The starting design is a 69-residue minibinder, modelled with one edge of its β-sheet against the ribosomal N-acetyltransferase YdaF from Pseudomonadota. Nothing here is measured: every structure and every effect on binding is a prediction.

Target: MKTEVRGVANFSNVLRGSFHACFLGYSLGEKWQGQGLMHEALQTAIRYMLRQQRMHRIMANYMPHNHRSGALLTRLGFEREGYAKDYLLIDGQWQDHVLTALTNKEWLPPR

Starting design: HERRWIIPLDELDEEEDQAVVRLRIGGELYPYVFFRVPSGRVLVLIEDPEGNFTLLAPSSERFEVREVN

A model of the two together, with the target as the first chain:
């Protein structure tokens, strides 16, 4: 069997110490039409990051007009925590972002 | 540049929803985590030297991921 793969998501700024957190970024590309496939992929990867990499907190931020991302993050259990004005420079314009996070309520410190 | 992999799916335990395999790329070993999701698709999560993770997904329903080079 042969397949082509490409990066569809990234967990960045992975920090340990007192933070145990990272940022999730992803793109809803043409090959991932039907958010069920992206939901399945992210749910699996997030579970690994929470359980195996012991992240306490995963943050994901999106532009307010990106309703598909907002809906997907809600389905994945992310909760809105804030709103950042002029958060990122995108296509020459500073864009607001909705701030969300998913926290691992069962997180235990390593022994 | 983008890497392409062919993964022999018969090496993944059917009862495991993930496995860790180390692949030699350019003389260095890198950990690759393979997931089998409920739809039967296999995903790959790669940790880079900076400690960040990239999730790779197939571009089709049926796939084989292999290392090129």
């Amino acid at each position: 069997m042969k397949t082509e793969v490409r990066g569809v998501a990234n967990f960045s700024n992975v920090l340990r110490g007192s933070f145990h957190a990272c940022f999730l970024g992803y793109s809803l590309g043409e090959k991932w039409q039907g958010q069920g496939l992206m939901h399945e992929a992210l749910q699996t990867a997030i579970r690994y990051m929470l359980r195996q990499q012991r992240m306490h907190r995963i943050m994901a931020n999106y532009m307010p007009h990106n309703h598909r991302s907002g809906a997907l993050l809600t389905r994945l259990g992310f909760e809105r925590e804030g709103y950042a004005k002029d958060y990122l420079l995108i296509d020459g314009q500073w864009q607001d972002h909705v701030l969300t996070a998913l926290t691992n309520k069962e997180w235990l410190p390593p022994r | 540049h983008e890497r392409r992999w062919i993964i022999p799916l018969d090496e993944l335990d059917e009862e495991e929803d993930q496995a860790v395999v180390r692949l030699r790329i350019g003389g260095e070993l890198y950990p690759y985590v393979f997931f089998r999701v409920p739809s039967g698709r296999v995903l790959v999560l790669i940790e880079d030297p900076e400690g960040n993770f990239t999730l790779l997904a197939p571009s089709s329903e049926r796939f084989e991921v292999r290392e090129v080079n």

Binder F53 and L55 pair backbone to backbone with the target strand running from V8 to F11. The binder's sheet covers a target helix, with V33, F35 and L45 against target Y48, V37 against target E40 and T44, and L43 against target A41. Binder S39 hydrogen-bonds to target E40.

The first candidate carries N52D and A57I, which together are predicted to boost binding. Binder A57, in a loop, touched target V8 and W32. In a shifted pose, the larger I57 reaches target L37, M38 and A41, and its backbone bonds to target R6 and G7, while binder L55 lets go of target V8. Binder D52 keeps a hydrogen bond to the backbone of target N13 and adds one to V14. Better nonpolar burial and the added bond could each help. Both edits enter the working design.

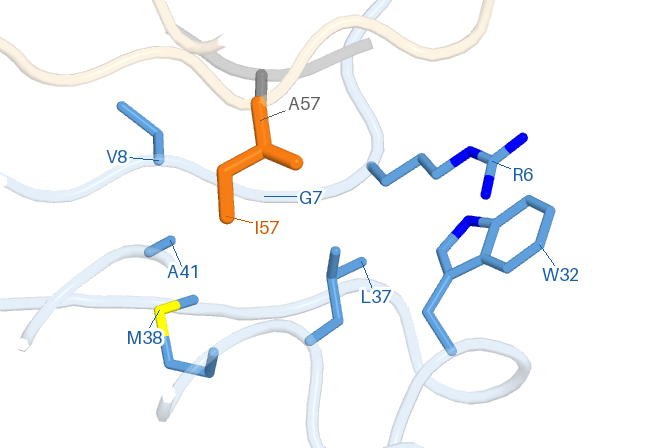
A57I, with the old side chain gray, the new one orange, and target residues including V8, W32, L37, M38 and A41 blue. These views use one predicted model apiece and draw its polar contacts as dashes; a bond that most other predictions lack is treated as absent in the text.

Under I57Y and R66V, the interface is expected to weaken. Binder Y57 lies against target V8 and W32, giving up isoleucine's nonpolar contacts and the backbone bonds to target R6 and G7. Binder V66 loses the backbone pairing that R66 made with target M1. Either loss could matter, and the edits are dropped.

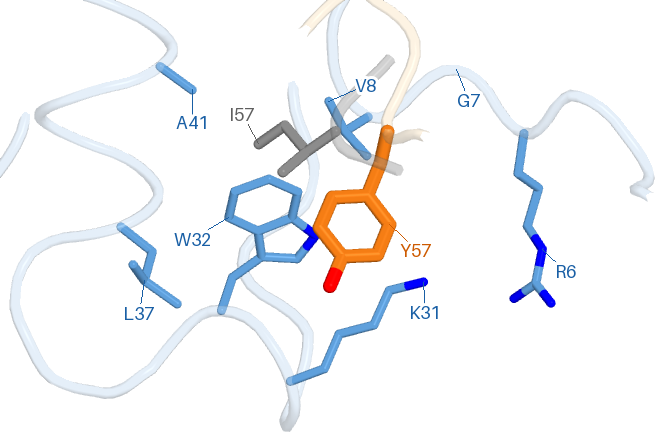
I57Y with target R6, G7, V8, W32 and L37.

The G51T, I57Y candidate is also predicted to lose affinity. This time binder Y57 keeps the backbone bonds and adds a hydrogen bond to target E40, but leaves target M38, and binder S39 loses its backbone bond to E40. Binder T51 meets target N10, where glycine only grazed V14. Two setbacks sharing Y57 suggest that its bulky ring fits less well than isoleucine, though neither isolates it.

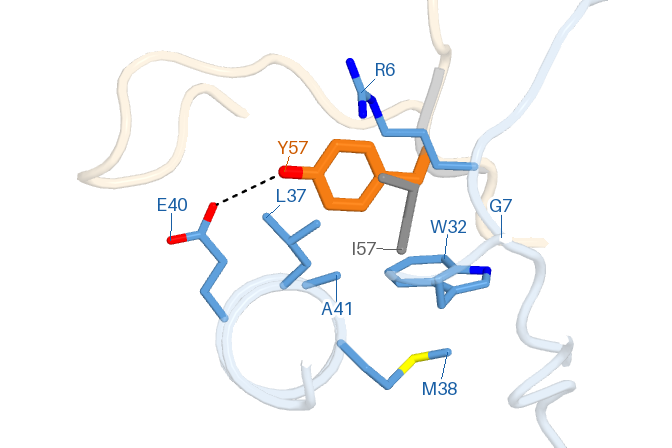
I57Y with target R6, G7, L37, M38 and E40.

Swapped into the working design, Q18Y and L45A severely impair predicted binding, and no reliable pose emerges. Binder Q18 only brushed target Y48 and Q52, whereas binder L45 sat against target F11 and Y48. Alanine plausibly leaves a cavity beside those rings, although the tyrosine may contribute.

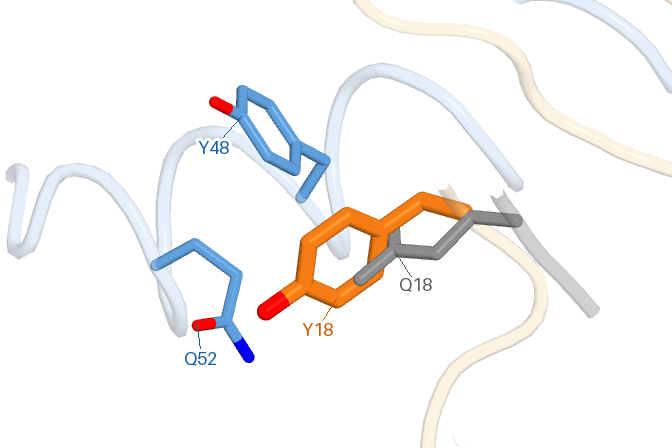
Q18Y with target Y48 and Q52.

With P31I and S59R, the modelled interface becomes stronger. Binder S59 hydrogen-bonded to the backbone of target E4 and R6. R59 keeps the backbone pairing with E4 and adds a salt bridge to its carboxylate. Binder position 31 has no lasting target contact either way. The charge pair is the visible gain, but I31 could act through the binder's own strand. Both edits are carried forward.

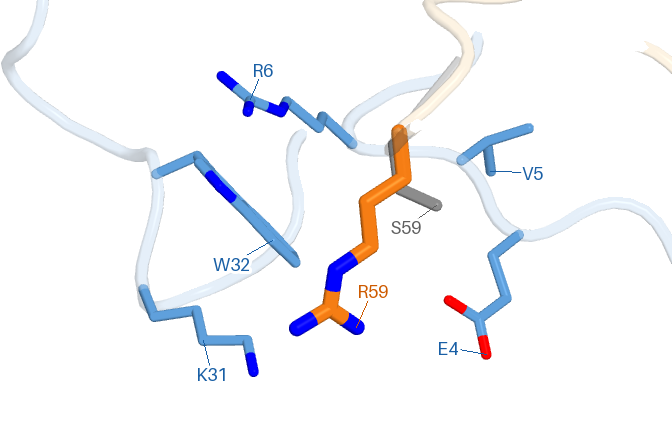
S59R with target E4, V5 and R6.

The L55P, F63Y candidate is predicted to lose much of its affinity and has no dependable pose. Binder L55 bonded to the backbone of target A9 and nestled against target A41 and A45, while binder F63 touched target T3. Proline has no backbone NH and distorts strands, so broken pairing is the likely cause, though Y63 is not tested separately.

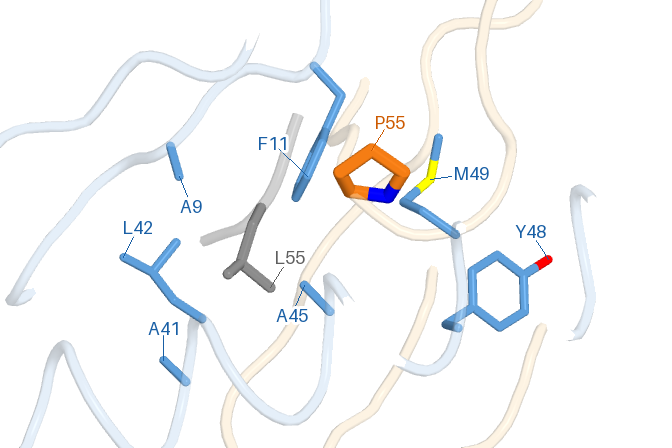
L55P, laid onto the earlier design's pose, with target A9, A41, L42 and A45.

Introducing L45V and F63H leaves predicted binding about the same. Binder V45 trades target F11 for A45 but stays against Y48, which binder F53 now also reaches. Binder H63 loses phenylalanine's contact with target T3. Valine seems to supply enough nonpolar bulk where alanine may not. The working design is unchanged.

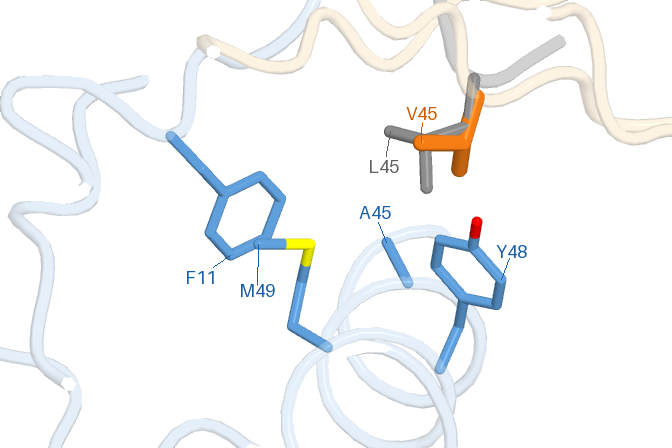
L45V with target F11, A45 and Y48.

Under L43Y and R66K, the interface is expected to be neither stronger nor weaker. Binder Y43 keeps target A41, leaves T44 and hydrogen-bonds to E40, but binder S39 loses its backbone bond to that glutamate, so the exchange may cancel out. Binder R66 sat near the like charge of target K2, and K66 makes no steady contact. Neither edit is kept.

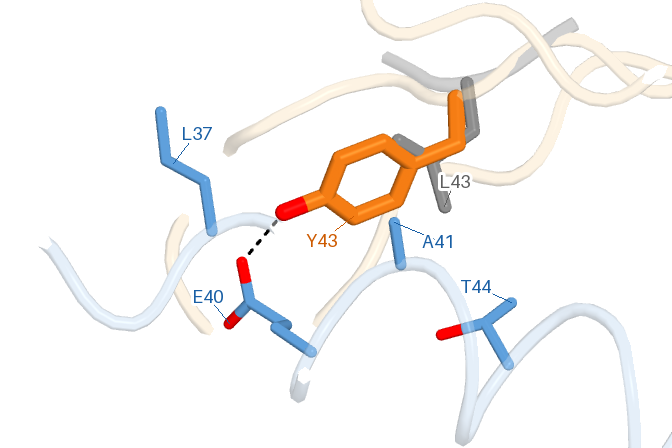
L43Y with target E40, A41 and T44.

The R41Y, I46M candidate is predicted to roughly keep the working design's affinity. Binder R41 touched target L37 close to the positive charge of target R6. Y41 removes that repulsion, bonds to the L37 backbone and reaches target E40, while binder M46 just grazes target M1. Binder I57 loses its hold on target G7 and A41, perhaps offsetting the gains, and the edits are set aside.

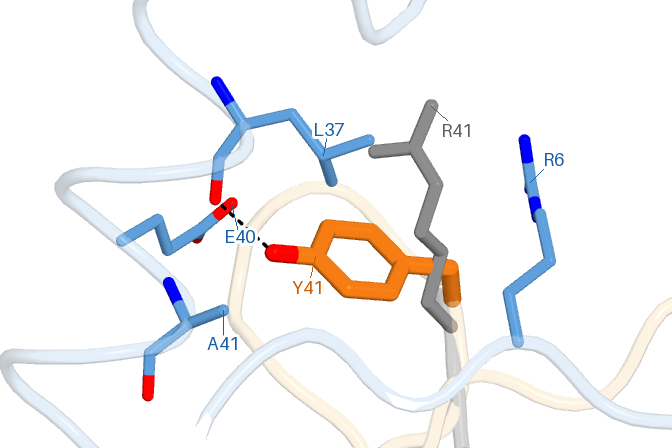
R41Y with target R6, L37 and E40.

Placed in the working design, Q18F and R41W hardly alter predicted binding. Binder F18 rests on target Y48 and Q52, a fuller contact than glutamine made. Binder W41 covers target L37, E40 and A41 and hydrogen-bonds to E40. The contacts do not explain why this brings no gain, and neither edit is kept. Tolerance of a ring at 18 does strengthen the suspicion that L45A caused the earlier collapse.

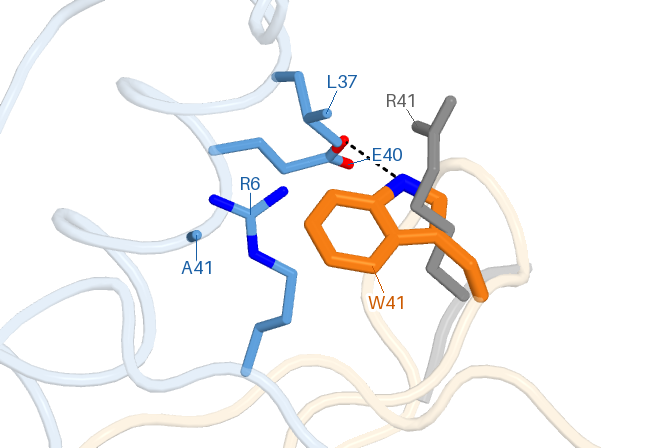
R41W with target L37, E40 and A41.

With E14F and D52E, the computed interface grows stronger. Binder position 14 makes no steady target contact before or after. Binder E52 still touches target S12 but gives up aspartate's bonds to the backbone of N13 and V14. Nearby, binder F53 gains target V14, and L55 recovers its backbone pairing and side-chain contact with target V8. Binder R41 moves clear of target R6, and I57 loses its backbone bond there. A better-seated edge strand may explain the gain, though neither edit can be singled out. Both join the working design.

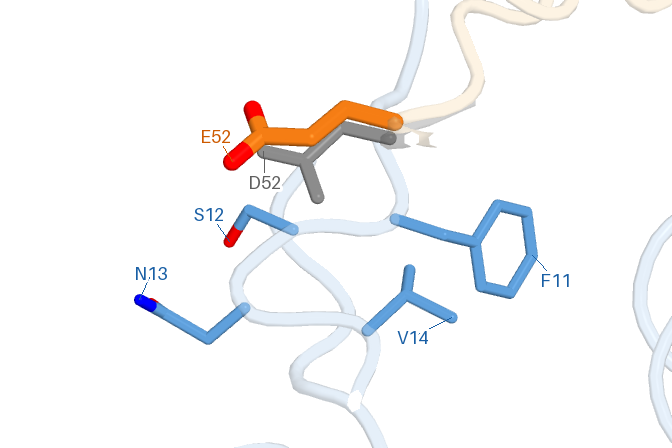
D52E with target S12, N13 and V14.

The R41M, E47Y candidate is predicted to lose affinity. Binder M41 keeps target L37 and adds E40, while binder Y47 loses glutamate's faint contact with target Q53. The pose shifts, taking binder L55 off target V8 and I57 off target L37, which may be the real cost. The edits are dropped.

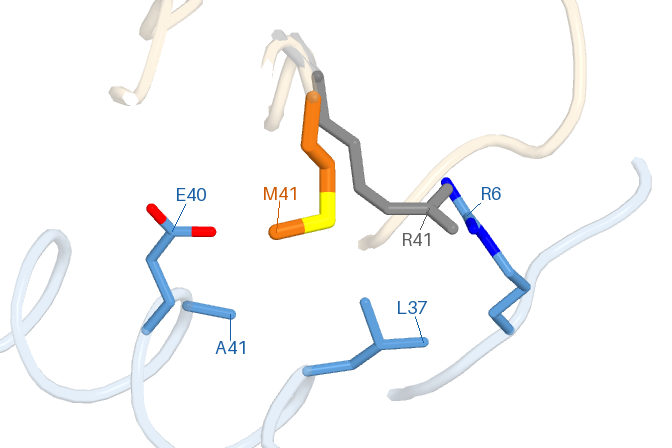
R41M with target L37, E40 and A41.

Applied to the working design, H1M and N69Q leave expected binding essentially unchanged. Neither end of the binder holds a steady target contact before or after, so the edits are not retained.

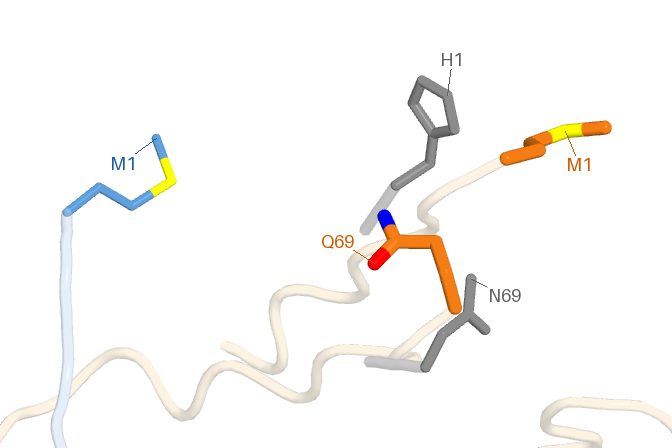
N69Q and H1M with target M1.

Under P38N and R41L, the modelled interface becomes weaker. Binder N38 skims target E40 as proline did, and binder L41 touches target L37 as arginine did, so the local contacts explain little. Binder L55 again loses its pairing with target V8, a possible cause, although the first candidate improved despite that loss. The working design stands.

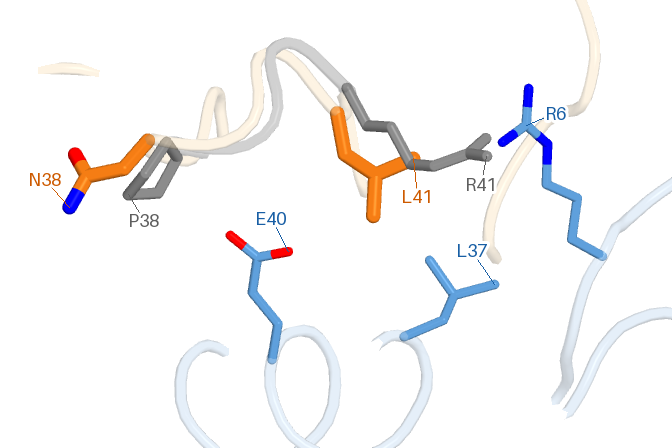
R41L and P38N with target R6, L37 and E40.

The G26K, F53V candidate is predicted to suffer a large loss of affinity. Binder V53 preserves the backbone pairing with target F11 and still touches F11 and M49, but cannot reach V14 or Q53 as phenylalanine did. Binder L45 also leaves target F11. The missing ring is the likeliest cause, though replacing glycine 26, in a binder loop away from the target, could strain the fold.

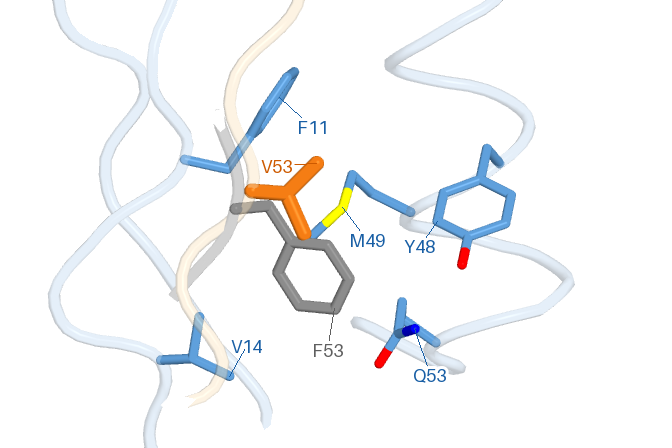
F53V with target F11, V14, M49 and Q53.

Swapping in P8D and N69Q makes no appreciable difference to predicted binding. Neither binder position engages the target with its old or new side chain, and the edits are left out.

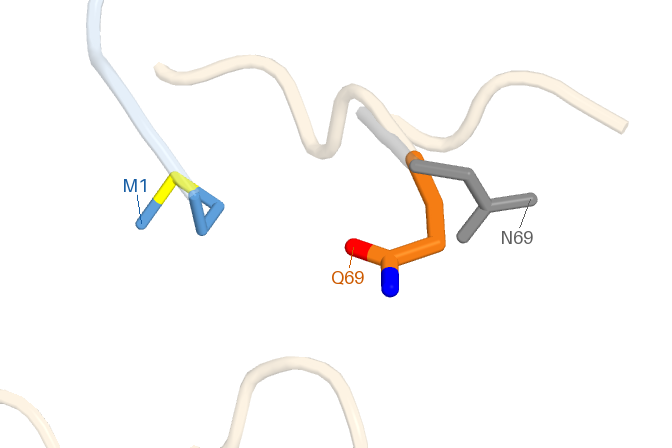
N69Q with target M1.

Under Q18K and L55F, the interface is expected to become far weaker. Binder K18 only brushes target Q52 and loses glutamine's slight touch on Y48. Binder F55 stays with target A9, A41 and A45 but loses L42 and V8, including the V8 backbone pairing. The pose shifts, separating binder L45 from target F11 and I57 from target W32. The ring is probably too bulky for leucine's pocket, though K18 is not ruled out.

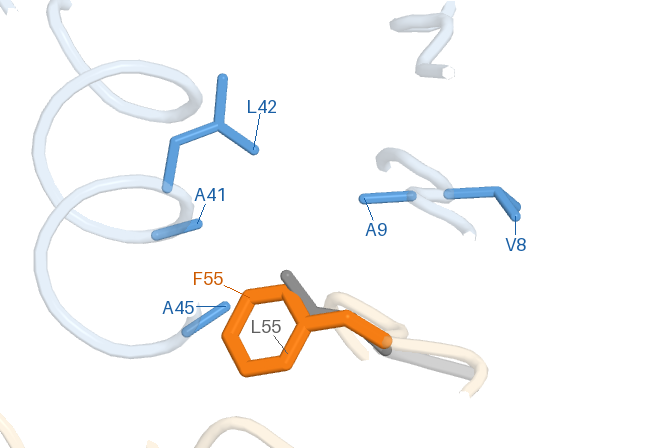
L55F with target V8, A9, A41, L42 and A45.

The best design overall is the eleventh candidate, carrying E14F, P31I, N52E, A57I and S59R. It is predicted to bind far better than the start, with a confidently modelled interface. In this pose binder I57 lies against target W32 and L37, while R59 has left target E4 and sits near the like charge of K31, so the earlier salt bridge is not a lasting feature.

Final design: HERRWIIPLDELDFEEDQAVVRLRIGGELYIYVFFRVPSGRVLVLIEDPEGEFTLLIPRSERFEVREVN

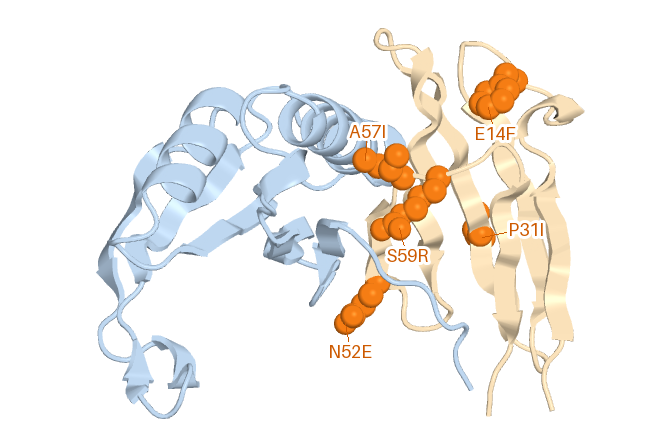
The final complex, with the target pale blue, the binder pale orange and side chains that differ from the start as orange spheres.

For this target, the predictions favor an edge strand paired with target V8 to F11, backed by a nonpolar face over the target helix from L37 to Q53. Because the edits came in pairs, individual preferences remain inferences. Binder position 53 appears to need a large aromatic side chain spanning target F11, V14, M49 and Q53, and position 55 a leucine that fits among target V8, A9, A41, L42 and A45. Position 45 suits leucine or valine against target Y48, and position 57 suits isoleucine beside target W32 and L37. Binder V33, F35, V37 and S39 cover the helix and bond to target E40, but go unedited. Glutamate at 52 and arginine at 59 accompany predicted gains without being shown to cause them.

The predictions argue against proline or phenylalanine at binder position 55, valine at 53, alanine at 45 and tyrosine at 57. At 41, aromatic side chains bring no net gain, while methionine and leucine appear in weaker candidates. Edits at the binder's termini offer no expected benefit.